Minibinder substitutions against tomato pathogenesis-related protein 1A1

The binder covers an exposed strand edge, nearby hydrophobic side chains and flanking loops on its target, the SCP domain of pathogenesis-related protein 1A1 from Solanum lycopersicum.

Target sequence: LNAHNAARRRVGVGPMTWDDGLAAYAQNYANQRADDCGMIHSDGPYGENLAAAFPQLNAAGAVKMWDDEKQWYDYNSNTCAPGKVCGHYTQVVWRKSVRLGCARVRCNSGWVFITCNY

Starting binder, 94 residues: GLYKLAMRIGQEAVDAGFRVAMNVSMDSRHAIIKIKDPVSGSIVKEIVLVAASSEKDMEKIKKIYKDLGYETEDVKDDDGKPAVKAVLKEPPQN

Co-folded model of the target and the binder:
Amino acid sequence: LNAHNAARRRVGVGPMTWDDGLAAYAQNYANQRADDCGMIHSDGPYGENLAAAFPQLNAAGAVKMWDDEKQWYDYNSNTCAPGKVCGHYTQVVWRKSVRLGCARVRCNSGWVFITCNY
Amino acid sequence: GLYKLAMRIGQEAVDAGFRVAMNVSMDSRHAIIKIKDPVSGSIVKEIVLVAASSEKDMEKIKKIYKDLGYETEDVKDDDGKPAVKAVLKEPPQN
Repeated sequence: LNAHNAARRRVGVGPMTWDDGLAAYAQNYANQRADDCGMIHSDGPYGENLAAAFPQLNAAGAVKMWDDEKQWYDYNSNTCAPGKVCGHYTQVVWRKSVRLGCARVRCNSGWVFITCNY
Repeated sequence: GLYKLAMRIGQEAVDAGFRVAMNVSMDSRHAIIKIKDPVSGSIVKEIVLVAASSEKDMEKIKKIYKDLGYETEDVKDDDGKPAVKAVLKEPPQN
């Protein structure tokens, strides 16, 4: 939560609040991916950012990875540089997203999987 | 999808002793793999997997990444569909 709100503060967007329902959704889905950390979106009704890493990834590290996409993003045109991905960043700072729930699991493979839902 | 291919690439780097982090775009058409030095954590290689909708789309994608300094390779996604593997050595660390 704090890492998301730091990124939002830097661009003048209001903070999120933690949502236990979104967190439960994220935890349940992370548990479903815990065999191999498969990077598959849940196809649910929520915004979603995923990350996987070895040997470790904490919440701040995942948010940094998503937030770093801002270097390729043009806010005025709402466009992303060709060949780049900006959708993780735009989700982090999306003004209309006011709730957050995330989960982290260590997979049987030794990889770490993180998902955040909005 | 791209996730099995991305995980295989990432695990190969892990087996070689590197740290790895990856993510996937919301539409699942891009997977981004960052390979990191095991001591410093600095990114030493970036790999992007991009799903292509056609052979013409494949050539357009390859041109975009070559112009950005990547080396490109034709690959198949998890379902045998065309995709591009773009590799950049020593990318910006941000």

All structures and binding outcomes here are predictions from modeling, not measurements. Each trial alters the binder and is compared with the parent sequence, the best design so far.

1. Q: Verdict on V to L at position 24? A: Predicted neutral, so the parent sequence stays. Leucine keeps this strand position's contacts with target M39 and H88 and adds H41. Binder M26 meanwhile loses target H41, which may offset the gain.

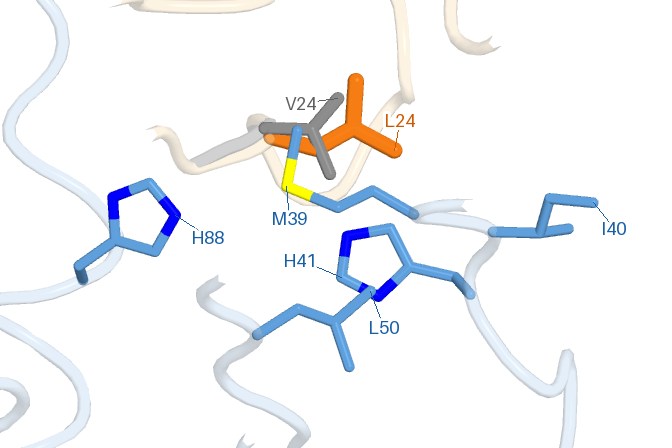
V to L at position 24 near target M39, H41 and H88, with the old side chain gray, the new one orange and target residues blue. Only one of the repeated predictions is pictured each time, with dashes for its possible hydrogen bonds; the description keeps to bonds found in a majority of the models.

2. Q: Do V to W at position 20 and V to T at position 24 improve complementarity? A: No, predicted binding worsens, and both are dropped. Tryptophan adds target A52 and A53, and threonine keeps valine's contacts, but binder Q11 loses its hydrogen bond to target W111. The bulky ring may disturb the binder's first helix, though neither substitution is tested alone.

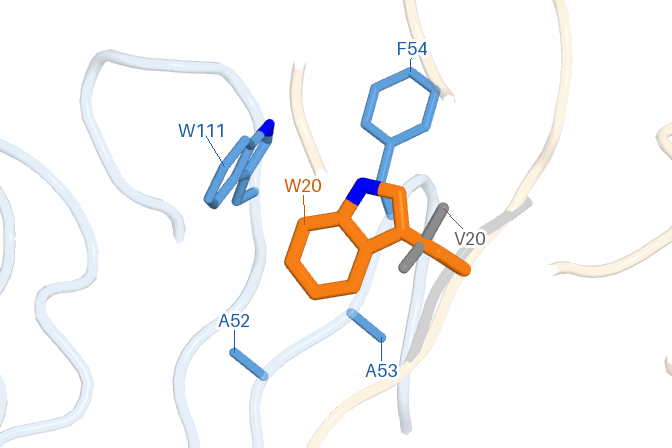
V to W at position 20, with target A52, A53, F54 and W111.

3. Q: Quick question: do Q to V at position 11, M to V at position 22 and N to E at position 23 improve binding? A: No, modeled binding is worse, and the parent sequence stands. Binder V11 cannot hydrogen-bond to target W111, and the shorter V22 loses target M39. Binder E23 hydrogen-bonds to target H88 but approaches the similarly charged E69. Any of these could contribute.

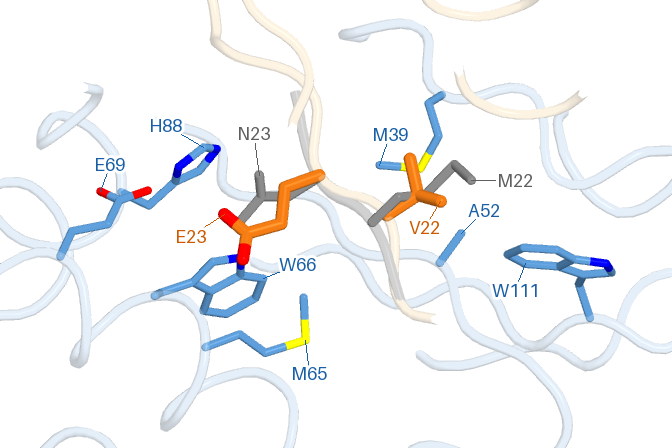
N to E at position 23 and M to V at position 22, with target M39, E69 and H88.

4. Q: Is R to F at position 19 a help, a hindrance or neither? A: Neither, by prediction, so arginine stays. Both side chains rest against target P55, suggesting that this strand position needs no charge.

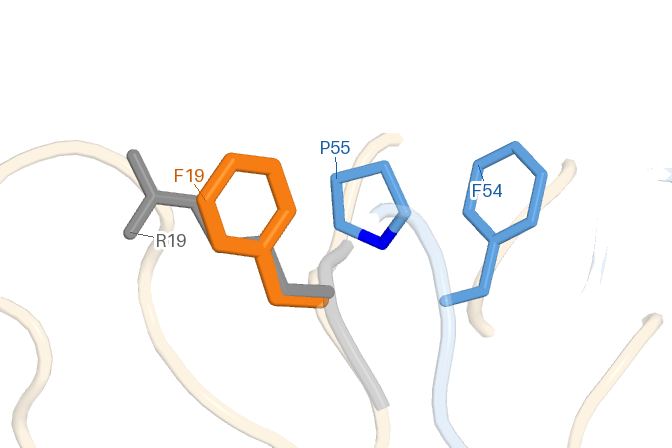
R to F at position 19, with target F54 and P55.

5. Q: Assume N to I at position 23 and H to I at position 30. Is binding predicted to drop? A: No, it is predicted to rise slightly, and both are kept. Binder I23 adds target A51 to its contacts with M65 and H88, while I30 meets target V85 as histidine does. Isoleucine's branched shape may suit these strand positions, but the credit cannot be divided.

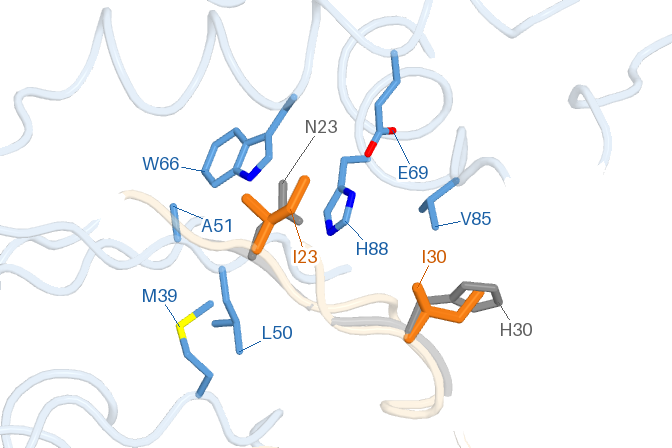
N to I at position 23 and H to I at position 30, with target A51, V85 and H88.

6. Q: Verdict on A to Q at position 6? A: Predicted beneficial, and it joins the parent sequence. Glutamine reaches from the first helix to target M39, where alanine makes no lasting contact. Binder Y3 and M22 lose that methionine, so the benefit may reflect local repacking more than the new contact itself.

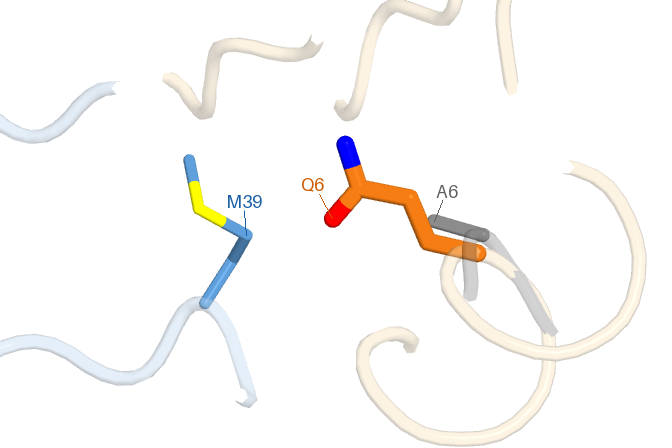
A to Q at position 6, with target M39.

7. Q: Does R to F at position 19 improve complementarity in this parent sequence? A: No, predicted binding is essentially unchanged, and arginine remains. The ring again simply takes over the contact with target P55.

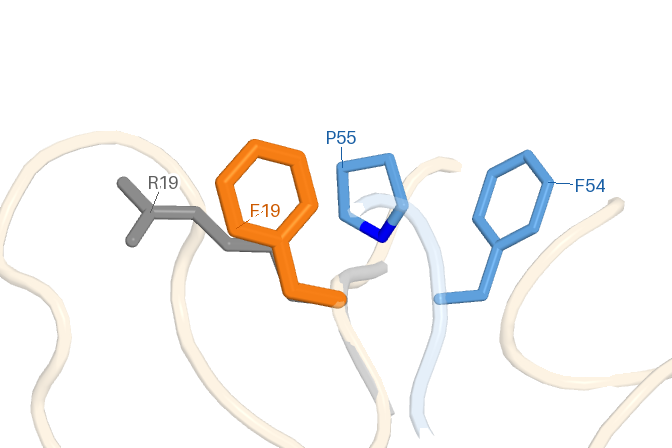
R to F at position 19, beside target F54 and P55.

8. Q: Briefly, do A to Y at position 21 and L to M at position 68 improve binding? A: No, computed binding is worse, and neither is kept. Tyrosine extends from the first strand to target A53 and L57 while retaining M65, and methionine on the second helix settles against target K84. These added contacts do not explain the decline.

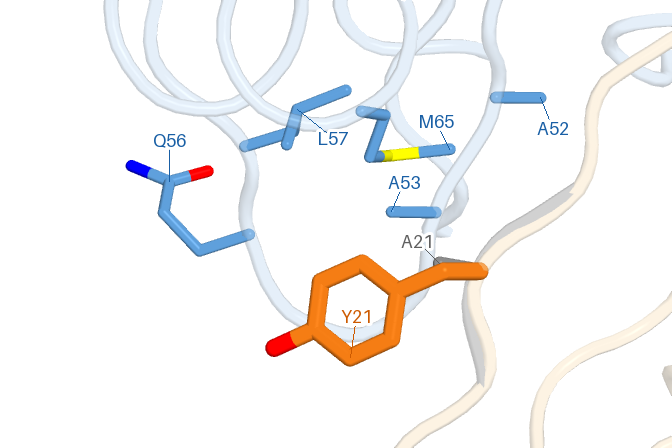
A to Y at position 21, with target A53, L57 and M65.

9. Q: Would you call L to I at position 68 a help, a hindrance or neither? A: Neither, in the model, so leucine stays. Both isomers only graze the target loop from P82 to K84, probably leaving their shapes little to influence.

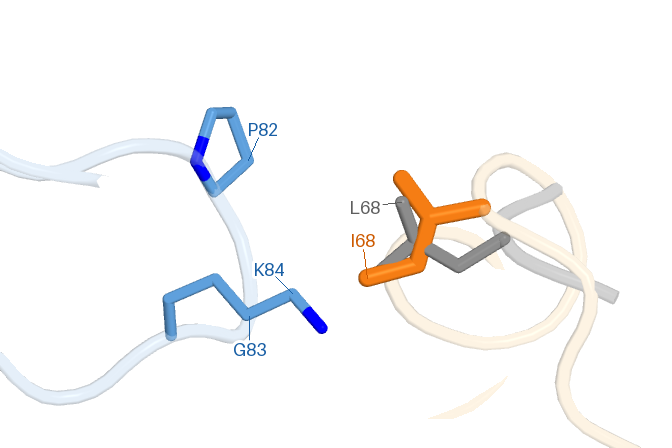
L to I at position 68, with target P82, G83 and K84.

10. Q: Suppose M to L at position 26 is introduced. Is binding predicted to drop? A: No, it is predicted to stay level, and methionine remains. This loop residue trades target E48 for H41, apparently an even exchange.

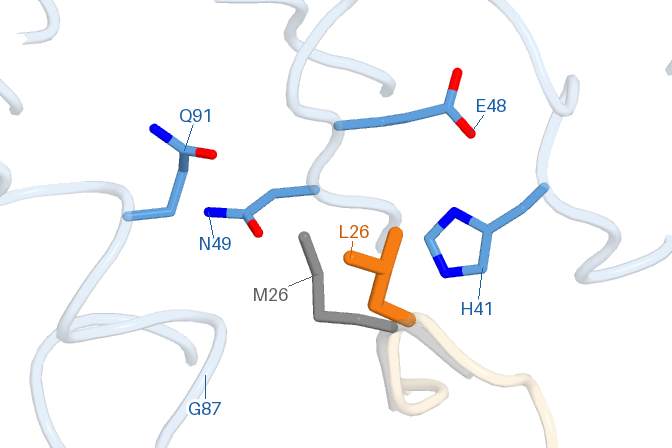
M to L at position 26, with target H41 and E48.

11. Q: Verdict on Y to H at position 3, R to F at position 19 and L to N at position 88? A: Predicted beneficial, and all three carry forward. Binder H3 still touches target I40, F19 still touches target P55, and N88 has no persistent partner. Elsewhere, binder M7 gains target C37 and binder P92 gains target W72, hinting at a subtle repositioning. F19 alone is neutral in earlier trials, so the other substitutions or the combination probably matter.

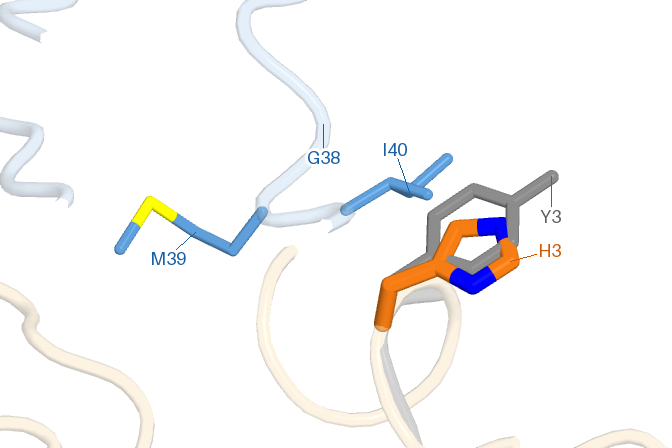
Y to H at position 3, with target G38, M39 and I40.

12. Q: Do Y to N at position 65, Y to A at position 70 and N to Y at position 94 improve complementarity? A: No, predicted binding worsens greatly, and all are discarded. Binder N65 loses tyrosine's hydrogen bond to the target G83 backbone, and A70 loses a faint contact with target K84. Terminal Y94 gains hydrogen bonds to the backbone of target D68 and Q71. A loosened hold on the G83 loop is a plausible cause, though it is not isolated.

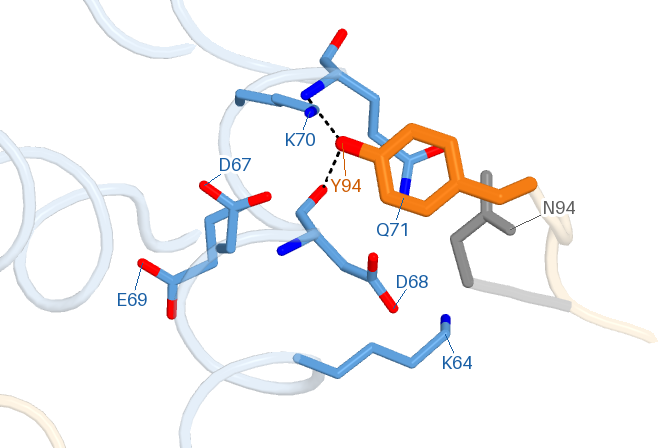
N to Y at position 94, with the old binder laid onto the new pose near target D68, K70 and Q71.

13. Q: Quick question: do A to L at position 16, I to T at position 23 and K to I at position 36 improve binding? A: No, expected binding stays about the same, and the parent sequence holds. Binder positions 16 and 36 make no regular target contact. Threonine loses target A51 and only brushes M65 and H88, so isoleucine's closer fit appears dispensable.

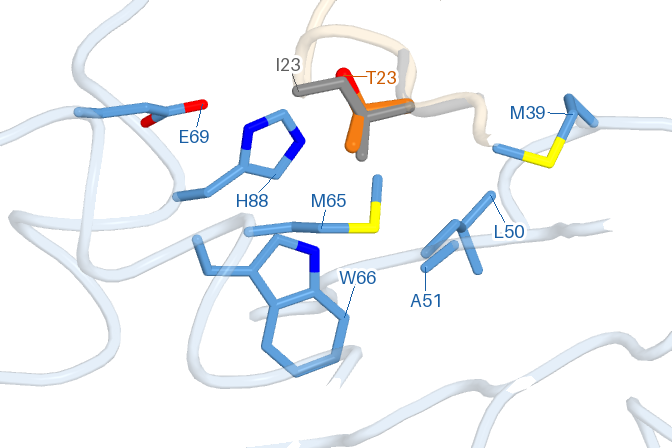
I to T at position 23, with target A51, M65 and H88.

14. Q: Are Q to V at position 6 and L to I at position 49 a help, a hindrance or neither? A: Neither, as computed, so both are set aside. Binder V6 gives up target M39, but binder M22 regains it, perhaps compensating. Position 49, in the third strand, stays off the interface.

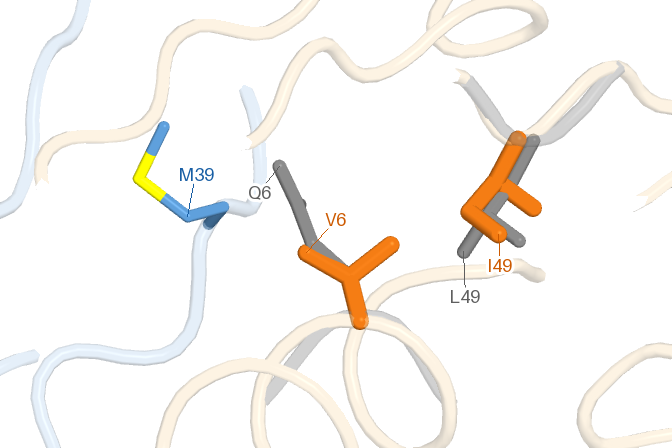
Q to V at position 6 and L to I at position 49, with target M39.

15. Q: Assume A to K at position 16, M to S at position 26 and K to L at position 85. Is binding predicted to drop? A: No, it is predicted to stay level, and none is adopted. Serine loses target E48 and just skims H41, suggesting that the E48 contact matters little. The other two positions do not steadily engage the target.

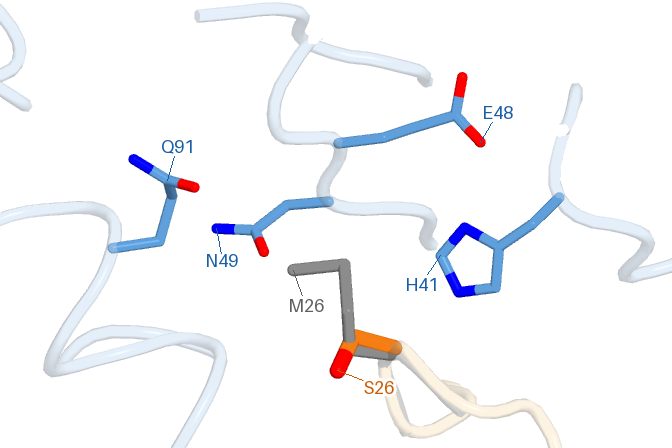
M to S at position 26, with target H41 and E48.

16. Q: Verdict on I to T at position 23 and S to L at position 42? A: Predicted neutral, leaving the parent sequence unchanged. Threonine retains only target H88, but it branches like isoleucine and may support the strand similarly. Binder loop position 42 has no stable target partner either way.

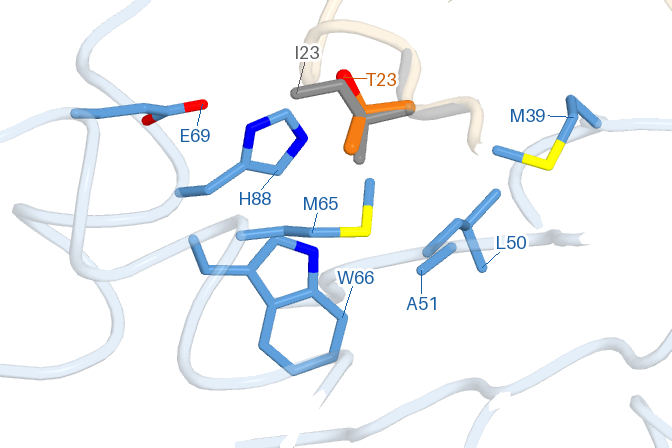
I to T at position 23, near target A51, M65 and H88.

The best design comes from trial 11 and is predicted to bind far better than the start. It carries H3, Q6, F19, I23, I30 and N88.

Final sequence: GLHKLQMRIGQEAVDAGFFVAMIVSMDSRIAIIKIKDPVSGSIVKEIVLVAASSEKDMEKIKKIYKDLGYETEDVKDDDGKPAVKAVNKEPPQN

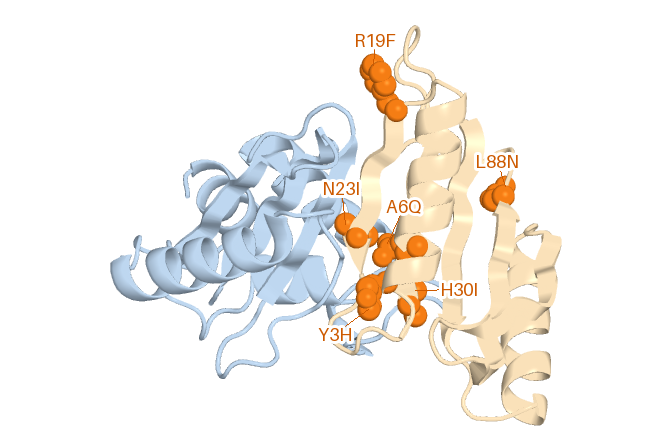
The final complex, with the target pale blue, the binder pale orange and side chains that differ from the start as orange spheres.

The predictions favor a binder strand whose backbone, at V20, M22, V24 and the adjoining S25, hydrogen-bonds to target F54, A52, H88 and H41 respectively. Hydrophobic binder M7, V14, V20 and M22 surround target W111, with binder Q11 supplying a hydrogen bond. Uncharged, branched residues suit binder position 23, while H3 and Q6 cover target I40 and M39. Binder I30 and I32 meet target V85, and a tyrosine at 65 reaches the target G83 backbone.

Binder positions 19 and 26 tolerate varied side chains. On the evidence of combined substitutions, the predictions disfavor large aromatics at 20 or 21, negative charge at 23 near target E69, and shortening binder Q11, M22 or Y65.